Designing a minibinder against the Cu(I)-responsive transcriptional regulator

Target sequence: MNIGDAAERSGVSAKMIRYYEEIGLIKTSRRANGYRDYDGNDVSVLQFIRRTRDLGFSLDEVSNLLALWRDRKRPSREVKKLASQHIEDLERRMREMRAVVRTLKTLADHCRGDERSECPILDDFASAPAKKAARKHAHA

Starting binder sequence: MSRRKKNYELLREFLNDQEFYRLFQRFNDLYDRLMDEGYDDDPELFMEAFELFEELLDFILRRLDDEEAEEIFKDFFPEEYEFFRRYLRR

Here is the predicted structure of the unmutated complex.
């Protein structure tokens, strides 16, 4: 099939297919007339690349995953290692984002959201890293 | 290293950024639709594609000067760059 058909079936643009060929991430055969010829395996490889890129793997990591996928004797532990490292990185970034969300929710909960100029949100952004302890007022 | 090879290596660095990769994919998809449908028939599609083109250009310009960014776009987006450049503000 031609590059247009391969692009349509894989969901990878023709421009990206040419880029991947240029950097050696994929290799395709040529017809006697010089045109690129793609087969069902080429489409499968392109779909693999798209899927791994969409999951956040770098081009180097995708190259490593492709090599492991093509190696019929590859130990599954090597694939699991790469995936586990990526999962750990994603989970760390999620925890960092959750901490930011919790901080903003706390600040928003203490903000009245009215016409007054008092703003705990802006006060926190302007303050030094040290946090003030809440004062207790008790009358028994 | 040839200029073309240098520009492929620079593009590789941008493509490893997931935000740039997703913008790049969306732009290619919308631009291909725009060329198939014609921009006179779908001004909203034109504006979406143009906004993505501007975002890609801004992303590159944070790291490269105007001449370097133009060289990358001329190497990888020659038709798209010529199509949109007349609508860019200075």
């Amino acid at each position: 099939m031609n590059i247009g058909d391969a692009a349509e079936r894989s969901g990878v643009s023709a421009k990206m297919i040419r880029y991947y060929e240029e950097i050696g991430l994929i290799k395709t055969s040529r017809r006697a007339n010089g045109y690129r010829d793609y087969d069902g395996n080429d489409v499968s490889v392109l779909q693999f690349i798209r899927r791994t890129r969409d999951l956040g793997f770098s081009l180097d990591e995708v190259s490593n995953l492709l090599a492991l996928w093509r190696d019929r004797k590859r130990p599954s532990r090597e694939v699991k290692k790469l995936a586990s490292q990526h999962i750990e990185d994603l989970e760390r970034r999620m925890r960092e984002m959750r901490a930011v969300v919790r901080t903003l929710k706390t600040l928003a909960d203490h903000c009245r959201g009215d016409e007054r100029s008092e703003c705990p949100i802006l006060d926190d952004f302007a303050s030094a890293p040290a946090k003030k302890a809440a004062r207790k007022h008790a009358h028994a | 290293m040839s200029r073309r090879k240098k520009n492929y290596e620079l593009l590789r660095e941008f493509l490893n950024d997931q935000e740039f990769y997703r913008l790049f994919q969306r732009f290619n998809d919308l631009y291909d639709r725009l060329m198939d449908e014609g921009y006179d028939d779908d001004p909203e599609l034109f504006m979406e594609a143009f906004e993505l083109f501007e975002e890609l250009l801004d992303f590159i310009l944070r790291r490269l000067d105007d001449e370097e960014a133009e060289e990358i776009f001329k190497d990888f987006f020659p038709e798209e760059y010529e199509f949109f450049r007349r609508y860019l503000r200075r």

All structures and binding effects described here are predicted by computation rather than measured in a laboratory.

1. Does Q25L/F76R disrupt the starting binder's association with the target? Yes, predicted association is severely disrupted. Originally, binder Q25 only grazes target R50 and D54, while the backbone of binder F76 hydrogen-bonds to target K15. The variant cannot be placed reliably on the target, so its contacts cannot show which change does the harm. The starting design remains the incumbent, the best design so far.

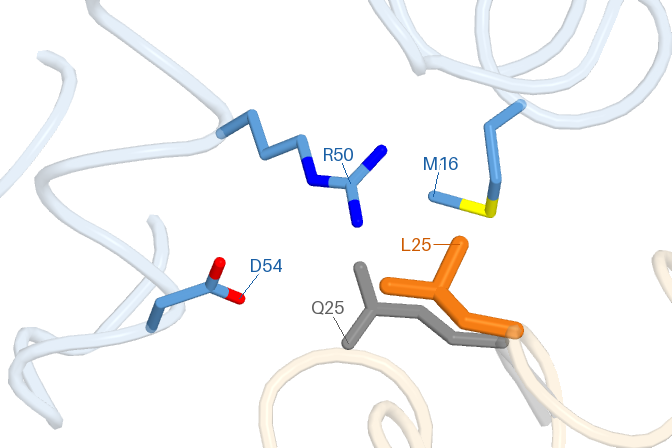
Q25L overlaid on the earlier pose, with the old side chain in gray, the new one in orange, and target M16, R50 and D54 in blue. Here and below, any dashes link polar atoms that lie close in one sampled model; the description keeps to bonds found in a majority of the models.

2. How does the R12Y variant bind compared with the incumbent? It is predicted to bind about as well. Binder R12 forms a salt bridge with target D60 and rests against target L59. Tyrosine replaces the bridge with hydrogen bonds to that aspartate's side chain and backbone, and lies against target I23, L59 and D60. The gains may simply offset the lost charge pair, and the change is not kept.

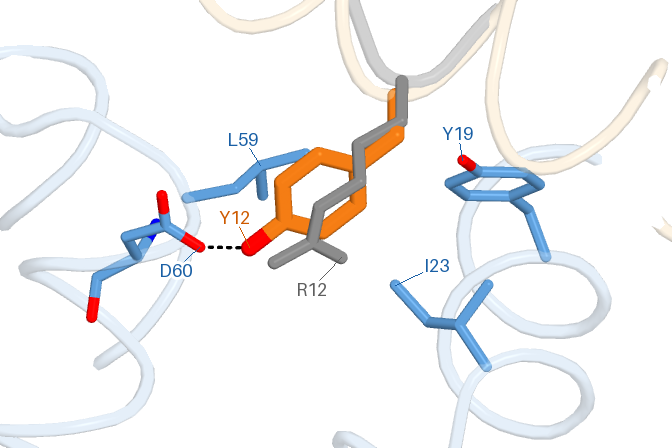
R12Y beside target Y19, I23, L59 and D60.

3. Is R12S/N16R/Q18Y/Y21F a gain-of-affinity combination? No, it greatly reduces predicted affinity. No dependable binding arrangement emerges. The changes remove the groups through which binder R12 pairs with target D60, binder N16 hydrogen-bonds to the target's L59 backbone, and binder Y21 hydrogen-bonds to target D54. Losing these polar links together may be too costly, though no single change can be blamed.

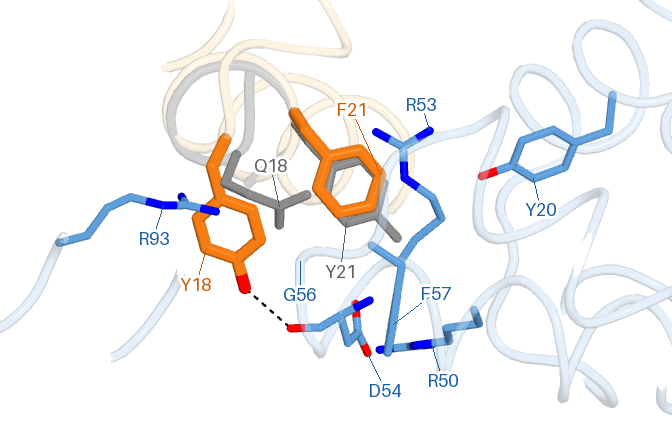
Q18Y and Y21F near target R53, D54 and G56.

4. Does L11F/L15A/Q25E/F77S disrupt association? Yes, modelled association suffers badly. In the incumbent, binder L11 and L15 cover target Y19, the latter also reaching target M16, and binder F77 leans on target K15. The variant has no trustworthy placement, but alanine and serine plausibly strip away too much nonpolar surface. The set is discarded.

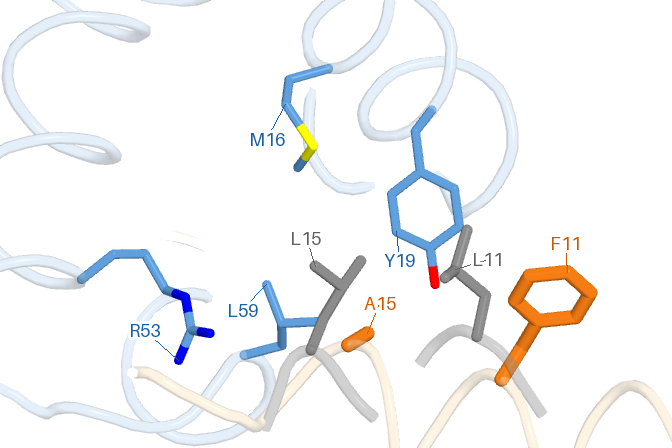
L15A and L11F overlaid on the earlier pose, near target M16, Y19 and R53.

5. How does the variant with Q25E alone bind compared with the incumbent? It is predicted to bind more tightly. Where glutamine only skims target R50 and D54, glutamate hydrogen-bonds to target S13 and settles against target M16. A carboxylate is a good acceptor for a serine hydroxyl, which may explain the gain. Binder N28 also picks up contact with target K15, although binder Y21 loses its hydrogen bond to target D54. Q25E is carried forward, showing that a losing combination can hide a useful change.

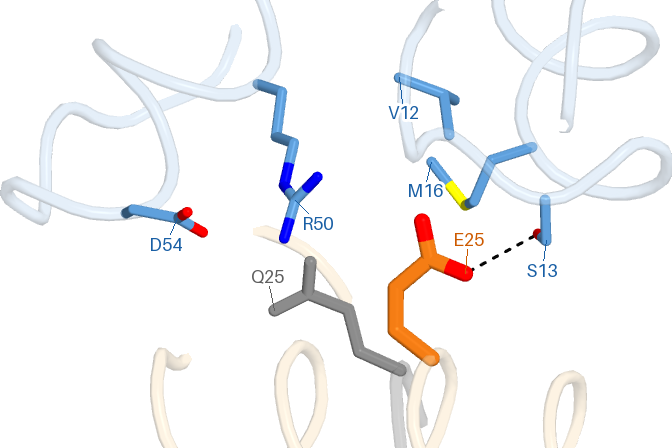
Q25E with target S13, M16, R50 and D54.

6. Is Y8I/L11M/R12Y/N28G a gain-of-affinity combination? Yes, predicted affinity improves. Binder I8 and M11 preserve the packing on target Y19, and binder Y12 again trades a salt bridge for hydrogen bonds to target D60 and contact with target I23. Binder G28 gives up the asparagine's hold on target S13 and K15. Elsewhere, binder Y21 regains its bond to target D54 and meets target M16, while binder F76 reaches target Y19. Broader nonpolar contact may be the reason, but the credit belongs to the group, and all four changes enter the incumbent.

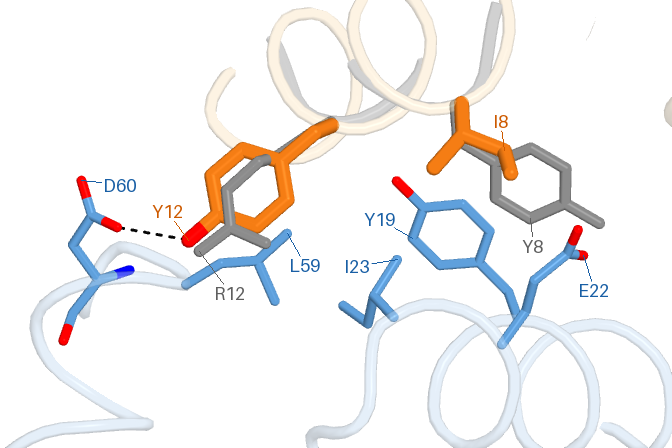
R12Y and Y8I with target Y19, E22, I23, L59 and D60.

7. Does M11F disrupt association? No, predicted association is essentially unaffected. Methionine and phenylalanine both lie against target Y19, suggesting that either hydrophobic side chain serves. Binder R22 gains a hydrogen bond to the target's D54 backbone without clear benefit, and the incumbent keeps M11.

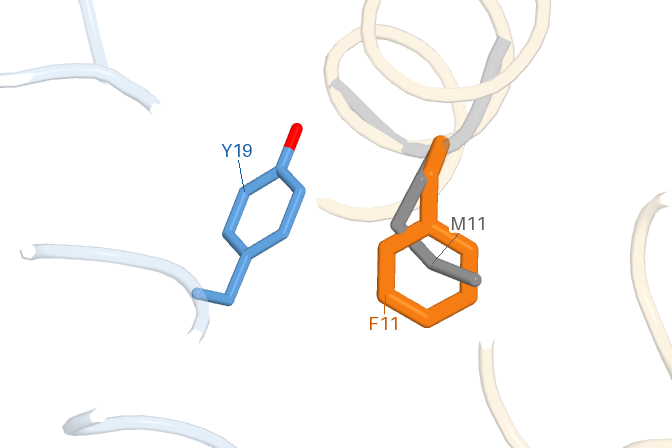
M11F beside target Y19.

8. How does the Y21E/F24W variant bind compared with the incumbent? It is predicted to bind far more weakly. Binder E21 forms salt bridges with target R50 and R53, but forfeits the tyrosine's contact with target M16 and hydrogen bond to target D54. Binder W24 still touches target M16 but lets go of target K15. New charge pairs apparently cannot make up for the fit of the original rings, although either change could be responsible.

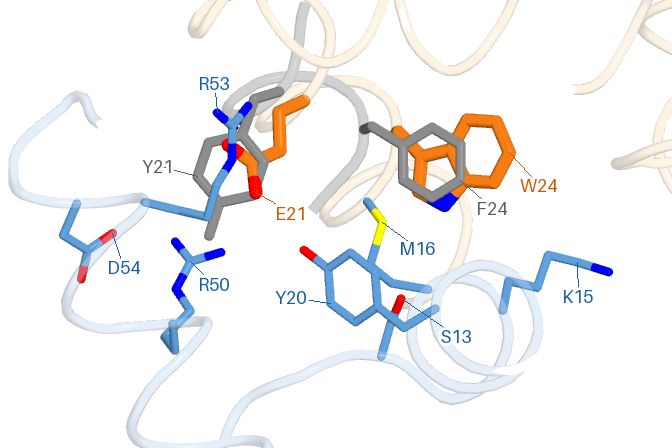
Y21E and F24W with target K15, M16, R50, R53 and D54.

9. Is N16V a gain-of-affinity substitution? No, it sharply reduces computed affinity. Binder N16 hydrogen-bonds to the backbone of target L59, which a valine side chain cannot do, and the variant finds no convincing position on the target. Because this change stands alone, it points directly to the asparagine, probably as a polar anchor.

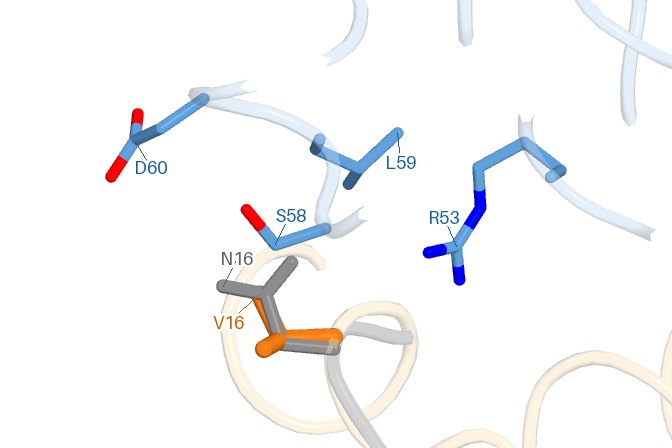
N16V overlaid on the earlier pose, near target S58, L59 and D60.

10. Does R4A/N16D/Y21Q/E25D disrupt association? Yes, the predicted disruption is large. With no reliable complex, only the old contacts offer clues. Alanine cannot keep binder R4's salt bridge to target E22, aspartate lacks binder N16's hydrogen-bond donor, and glutamine lacks binder Y21's ring. The shorter binder D25 may also struggle to reach target S13.

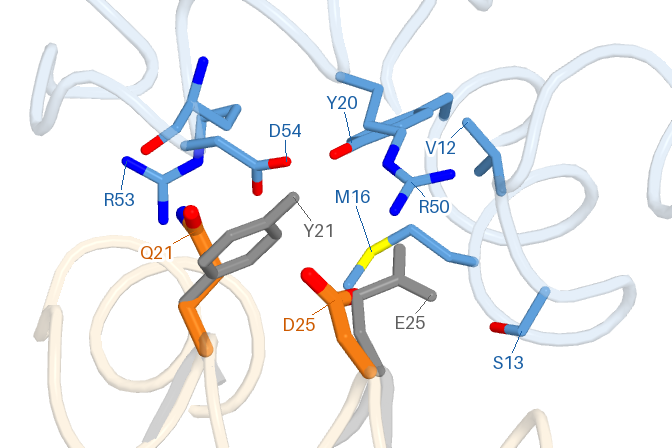
E25D and Y21Q overlaid on the earlier pose, near target S13, M16, R53 and D54.

11. How does the Q18Y variant bind compared with the incumbent? It is expected to bind much as the incumbent does. Tyrosine retains the glutamine's contact with target G56, and adds packing and a hydrogen bond at target D54, which also forms a salt bridge with binder R22. These extra contacts do not explain the flat result, and the change is dropped.

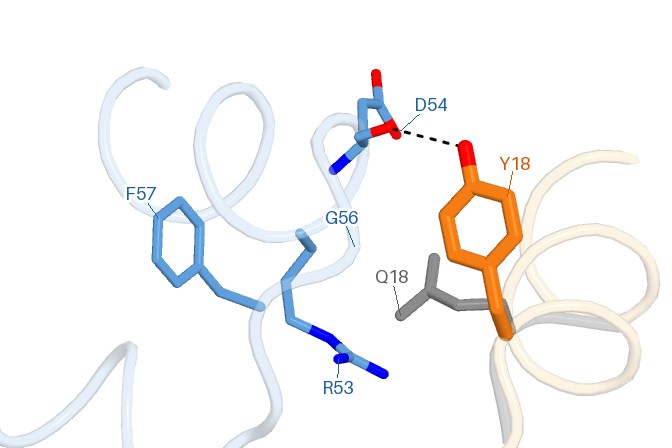
Q18Y with target R53, D54, G56 and F57.

12. Is R4K a gain-of-affinity substitution? No, predicted affinity is about unchanged. Arginine's salt bridge to target E22 fades to a glancing contact with lysine, while binder R22 gains a hydrogen bond to the target's D54 backbone. The bridge therefore seems dispensable here, though the incumbent retains R4.

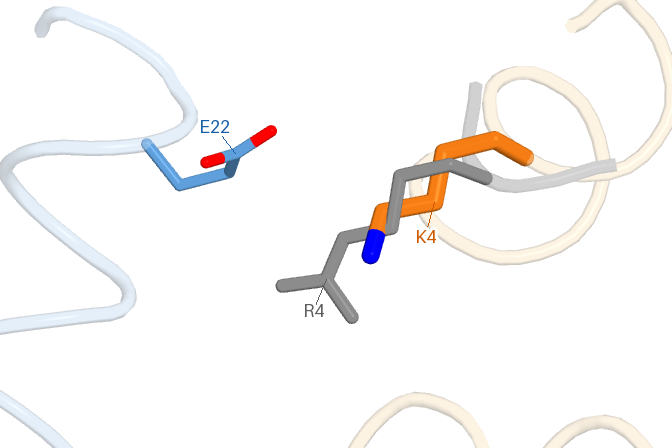
R4K beside target E22.

13. Does D29T/F76Y disrupt association? No, association is predicted to be promoted. Binder Y76 keeps the phenylalanine's backbone hydrogen bond to target K15 and its packing on target Y19, and adds a hydrogen bond to target E22. Binder position 29 hardly reaches target S13 before or after, while binder N16 now nestles against target L59. Adding a hydroxyl to a well-placed ring is the likelier cause, but this round does not separate the changes. Both join the incumbent.

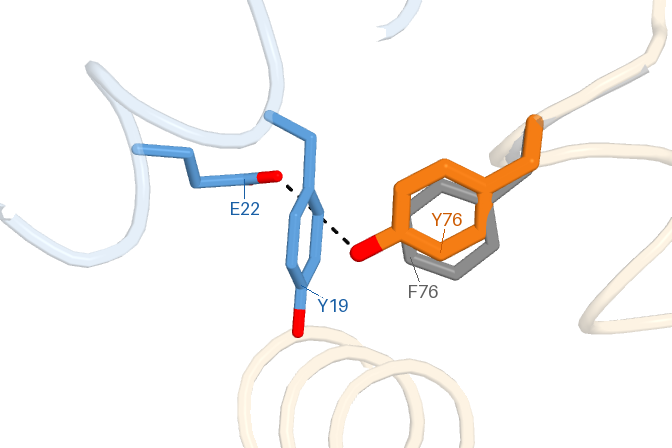
F76Y with target Y19 and E22.

14. How does the E80D/L88F variant bind compared with the incumbent? Its modelled binding is much weaker. The binder sits differently on the target, and the salt bridge from binder E80 to target K15 is gone, with the aspartate finding no lasting partner. Binder position 88 has no stable target contact in either design, so the contacts leave open which change drives the shift.

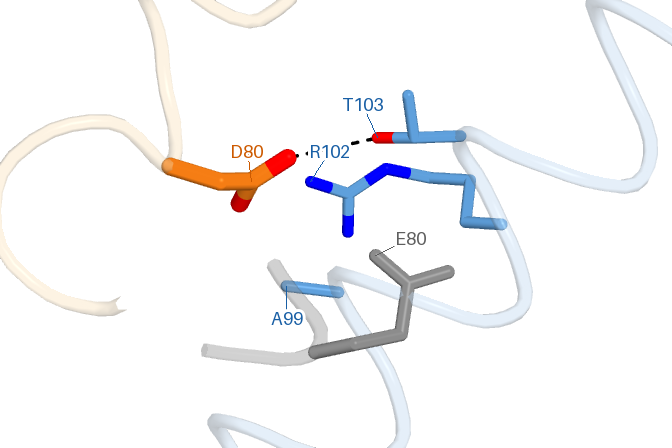
E80D with the old binder overlaid on the new pose, near target A99, R102 and T103.

15. Is Y12K/Q18I/E25W/Y76R a gain-of-affinity combination? No, predicted affinity falls steeply. Binder K12 loses target I23 and D60, binder I18 draws back from target G56, and binder W25 exchanges target S13 and M16 for target G11 and R50. Binder R76 forms a salt bridge with target E22 but no longer covers target Y19. As in round 8, added charge pairing seems a poor return for lost packing and hydrogen bonds.

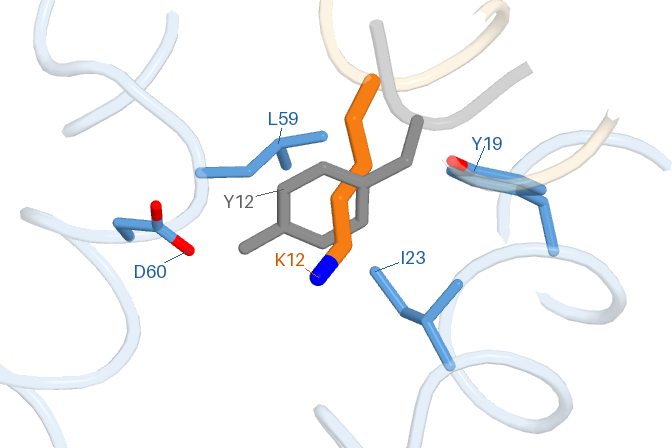
Y12K with target Y19, I23, L59 and D60.

16. Does R4F/M11Y/L15A/Q18W disrupt association? Yes, computed association is heavily disrupted. The new aromatic residues keep their predecessors' neighbors, though binder F4 cannot form a salt bridge with target E22. Binder A15 no longer reaches target M16. Binder I8, Y12 and Y76 also lose interactions with target Y19, I23 and E22, respectively, suggesting that the changes together loosen the surrounding interface.

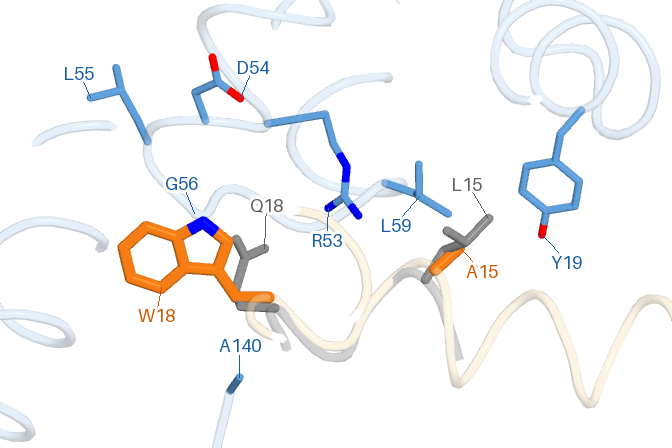
L15A and Q18W with target Y19, R53, G56 and L59.

17. How does the R4S/R22E/F24M/E80I variant bind compared with the incumbent? It is predicted to bind far less tightly. The binder adopts another pose, in which none of the new residues holds a steady contact. Lost are the salt bridges to target E22 and K15, a hydrogen bond to the target's D54 backbone, and binder F24's packing on target K15 and M16. Their combined loss may unseat the binder.

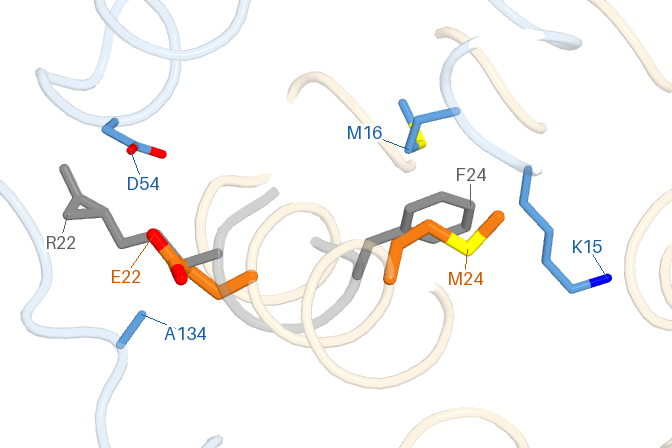
F24M and R22E with target K15, M16 and D54.

18. Is R22F/E80D a gain-of-affinity pair? No, expected affinity stays roughly level. Binder F22 rests on target D54 instead of hydrogen-bonding to its backbone, and binder D80 preserves the salt bridge with target K15. Binder F27 and Y31 take over from binder F77 against that lysine. Aspartate can thus be tolerated at position 80, so its shorter reach alone is unlikely to explain round 14. Neither change is kept.

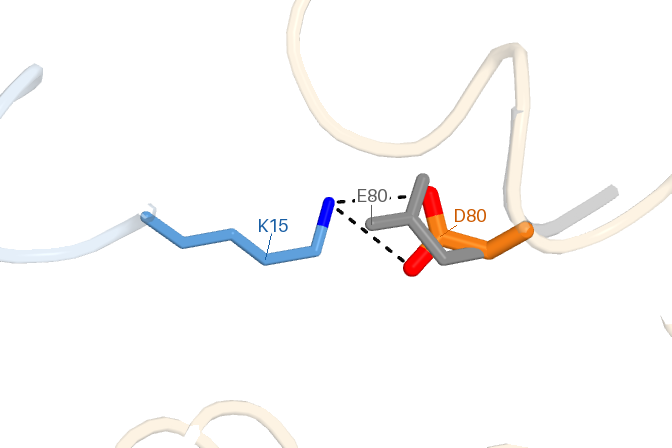
E80D beside target K15.

19. Does R4F/E25R disrupt association? Yes, predicted association is greatly impaired. No credible complex results. Binder E25 hydrogen-bonds to both the side chain and backbone of target S13, and arginine would replace that acceptor with a long, positive donor near target R50. This mismatch is a plausible cause, but binder R4's salt bridge is removed at the same time.

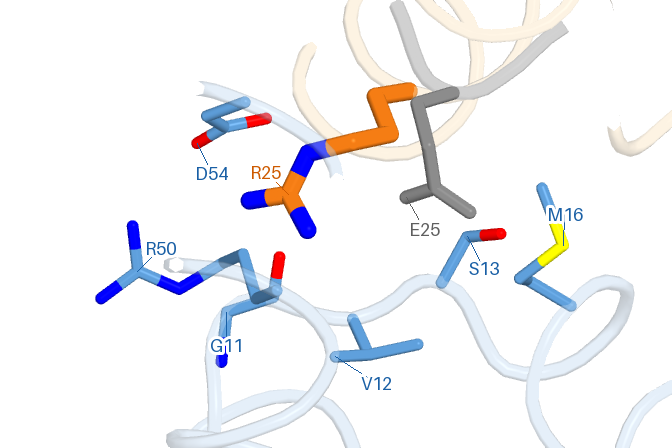
E25R overlaid on the earlier pose, near target S13, M16 and R50.

The best design overall is the incumbent from round 13. It carries Y8I/L11M/R12Y/Q25E/N28G/D29T/F76Y, has a confidently modelled interface, and is predicted to bind far better than the starting design.

Final binder sequence: MSRRKKNIELMYEFLNDQEFYRLFERFGTLYDRLMDEGYDDDPELFMEAFELFEELLDFILRRLDDEEAEEIFKDYFPEEYEFFRRYLRR

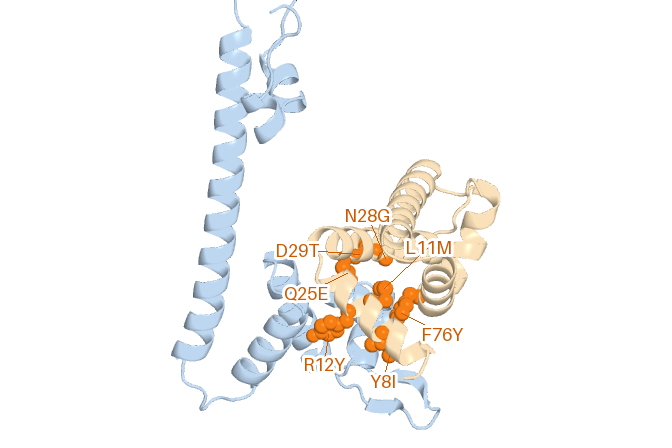
The whole final complex, with the target in pale blue, the binder in pale orange, and side chains that differ from the start as orange spheres.

The predictions favor a binder that covers target M16 and Y19 with sizeable hydrophobic or aromatic side chains, here binder M11, L15, Y21, F24 and Y76. Tyrosine appears well suited where a ring can pack while its hydroxyl meets an acid, as binder Y12, Y21 and Y76 do at target D60, D54 and E22, although R12Y alone is neutral. The clearest evidence from single changes favors two polar anchors: glutamate at binder position 25, facing target S13, and asparagine at binder position 16, facing the target's L59 backbone. An acidic residue at binder position 80 complements target K15, while binder positions 4, 11, 18 and 22 tolerate some variation.

The predictions disfavor valine at binder position 16. On the less direct evidence of combined changes, they also argue against shrinking binder L15, putting leucine, tryptophan or arginine at binder position 25, and trading the rings at binder positions 21 and 76 for charged side chains, even when new salt bridges form.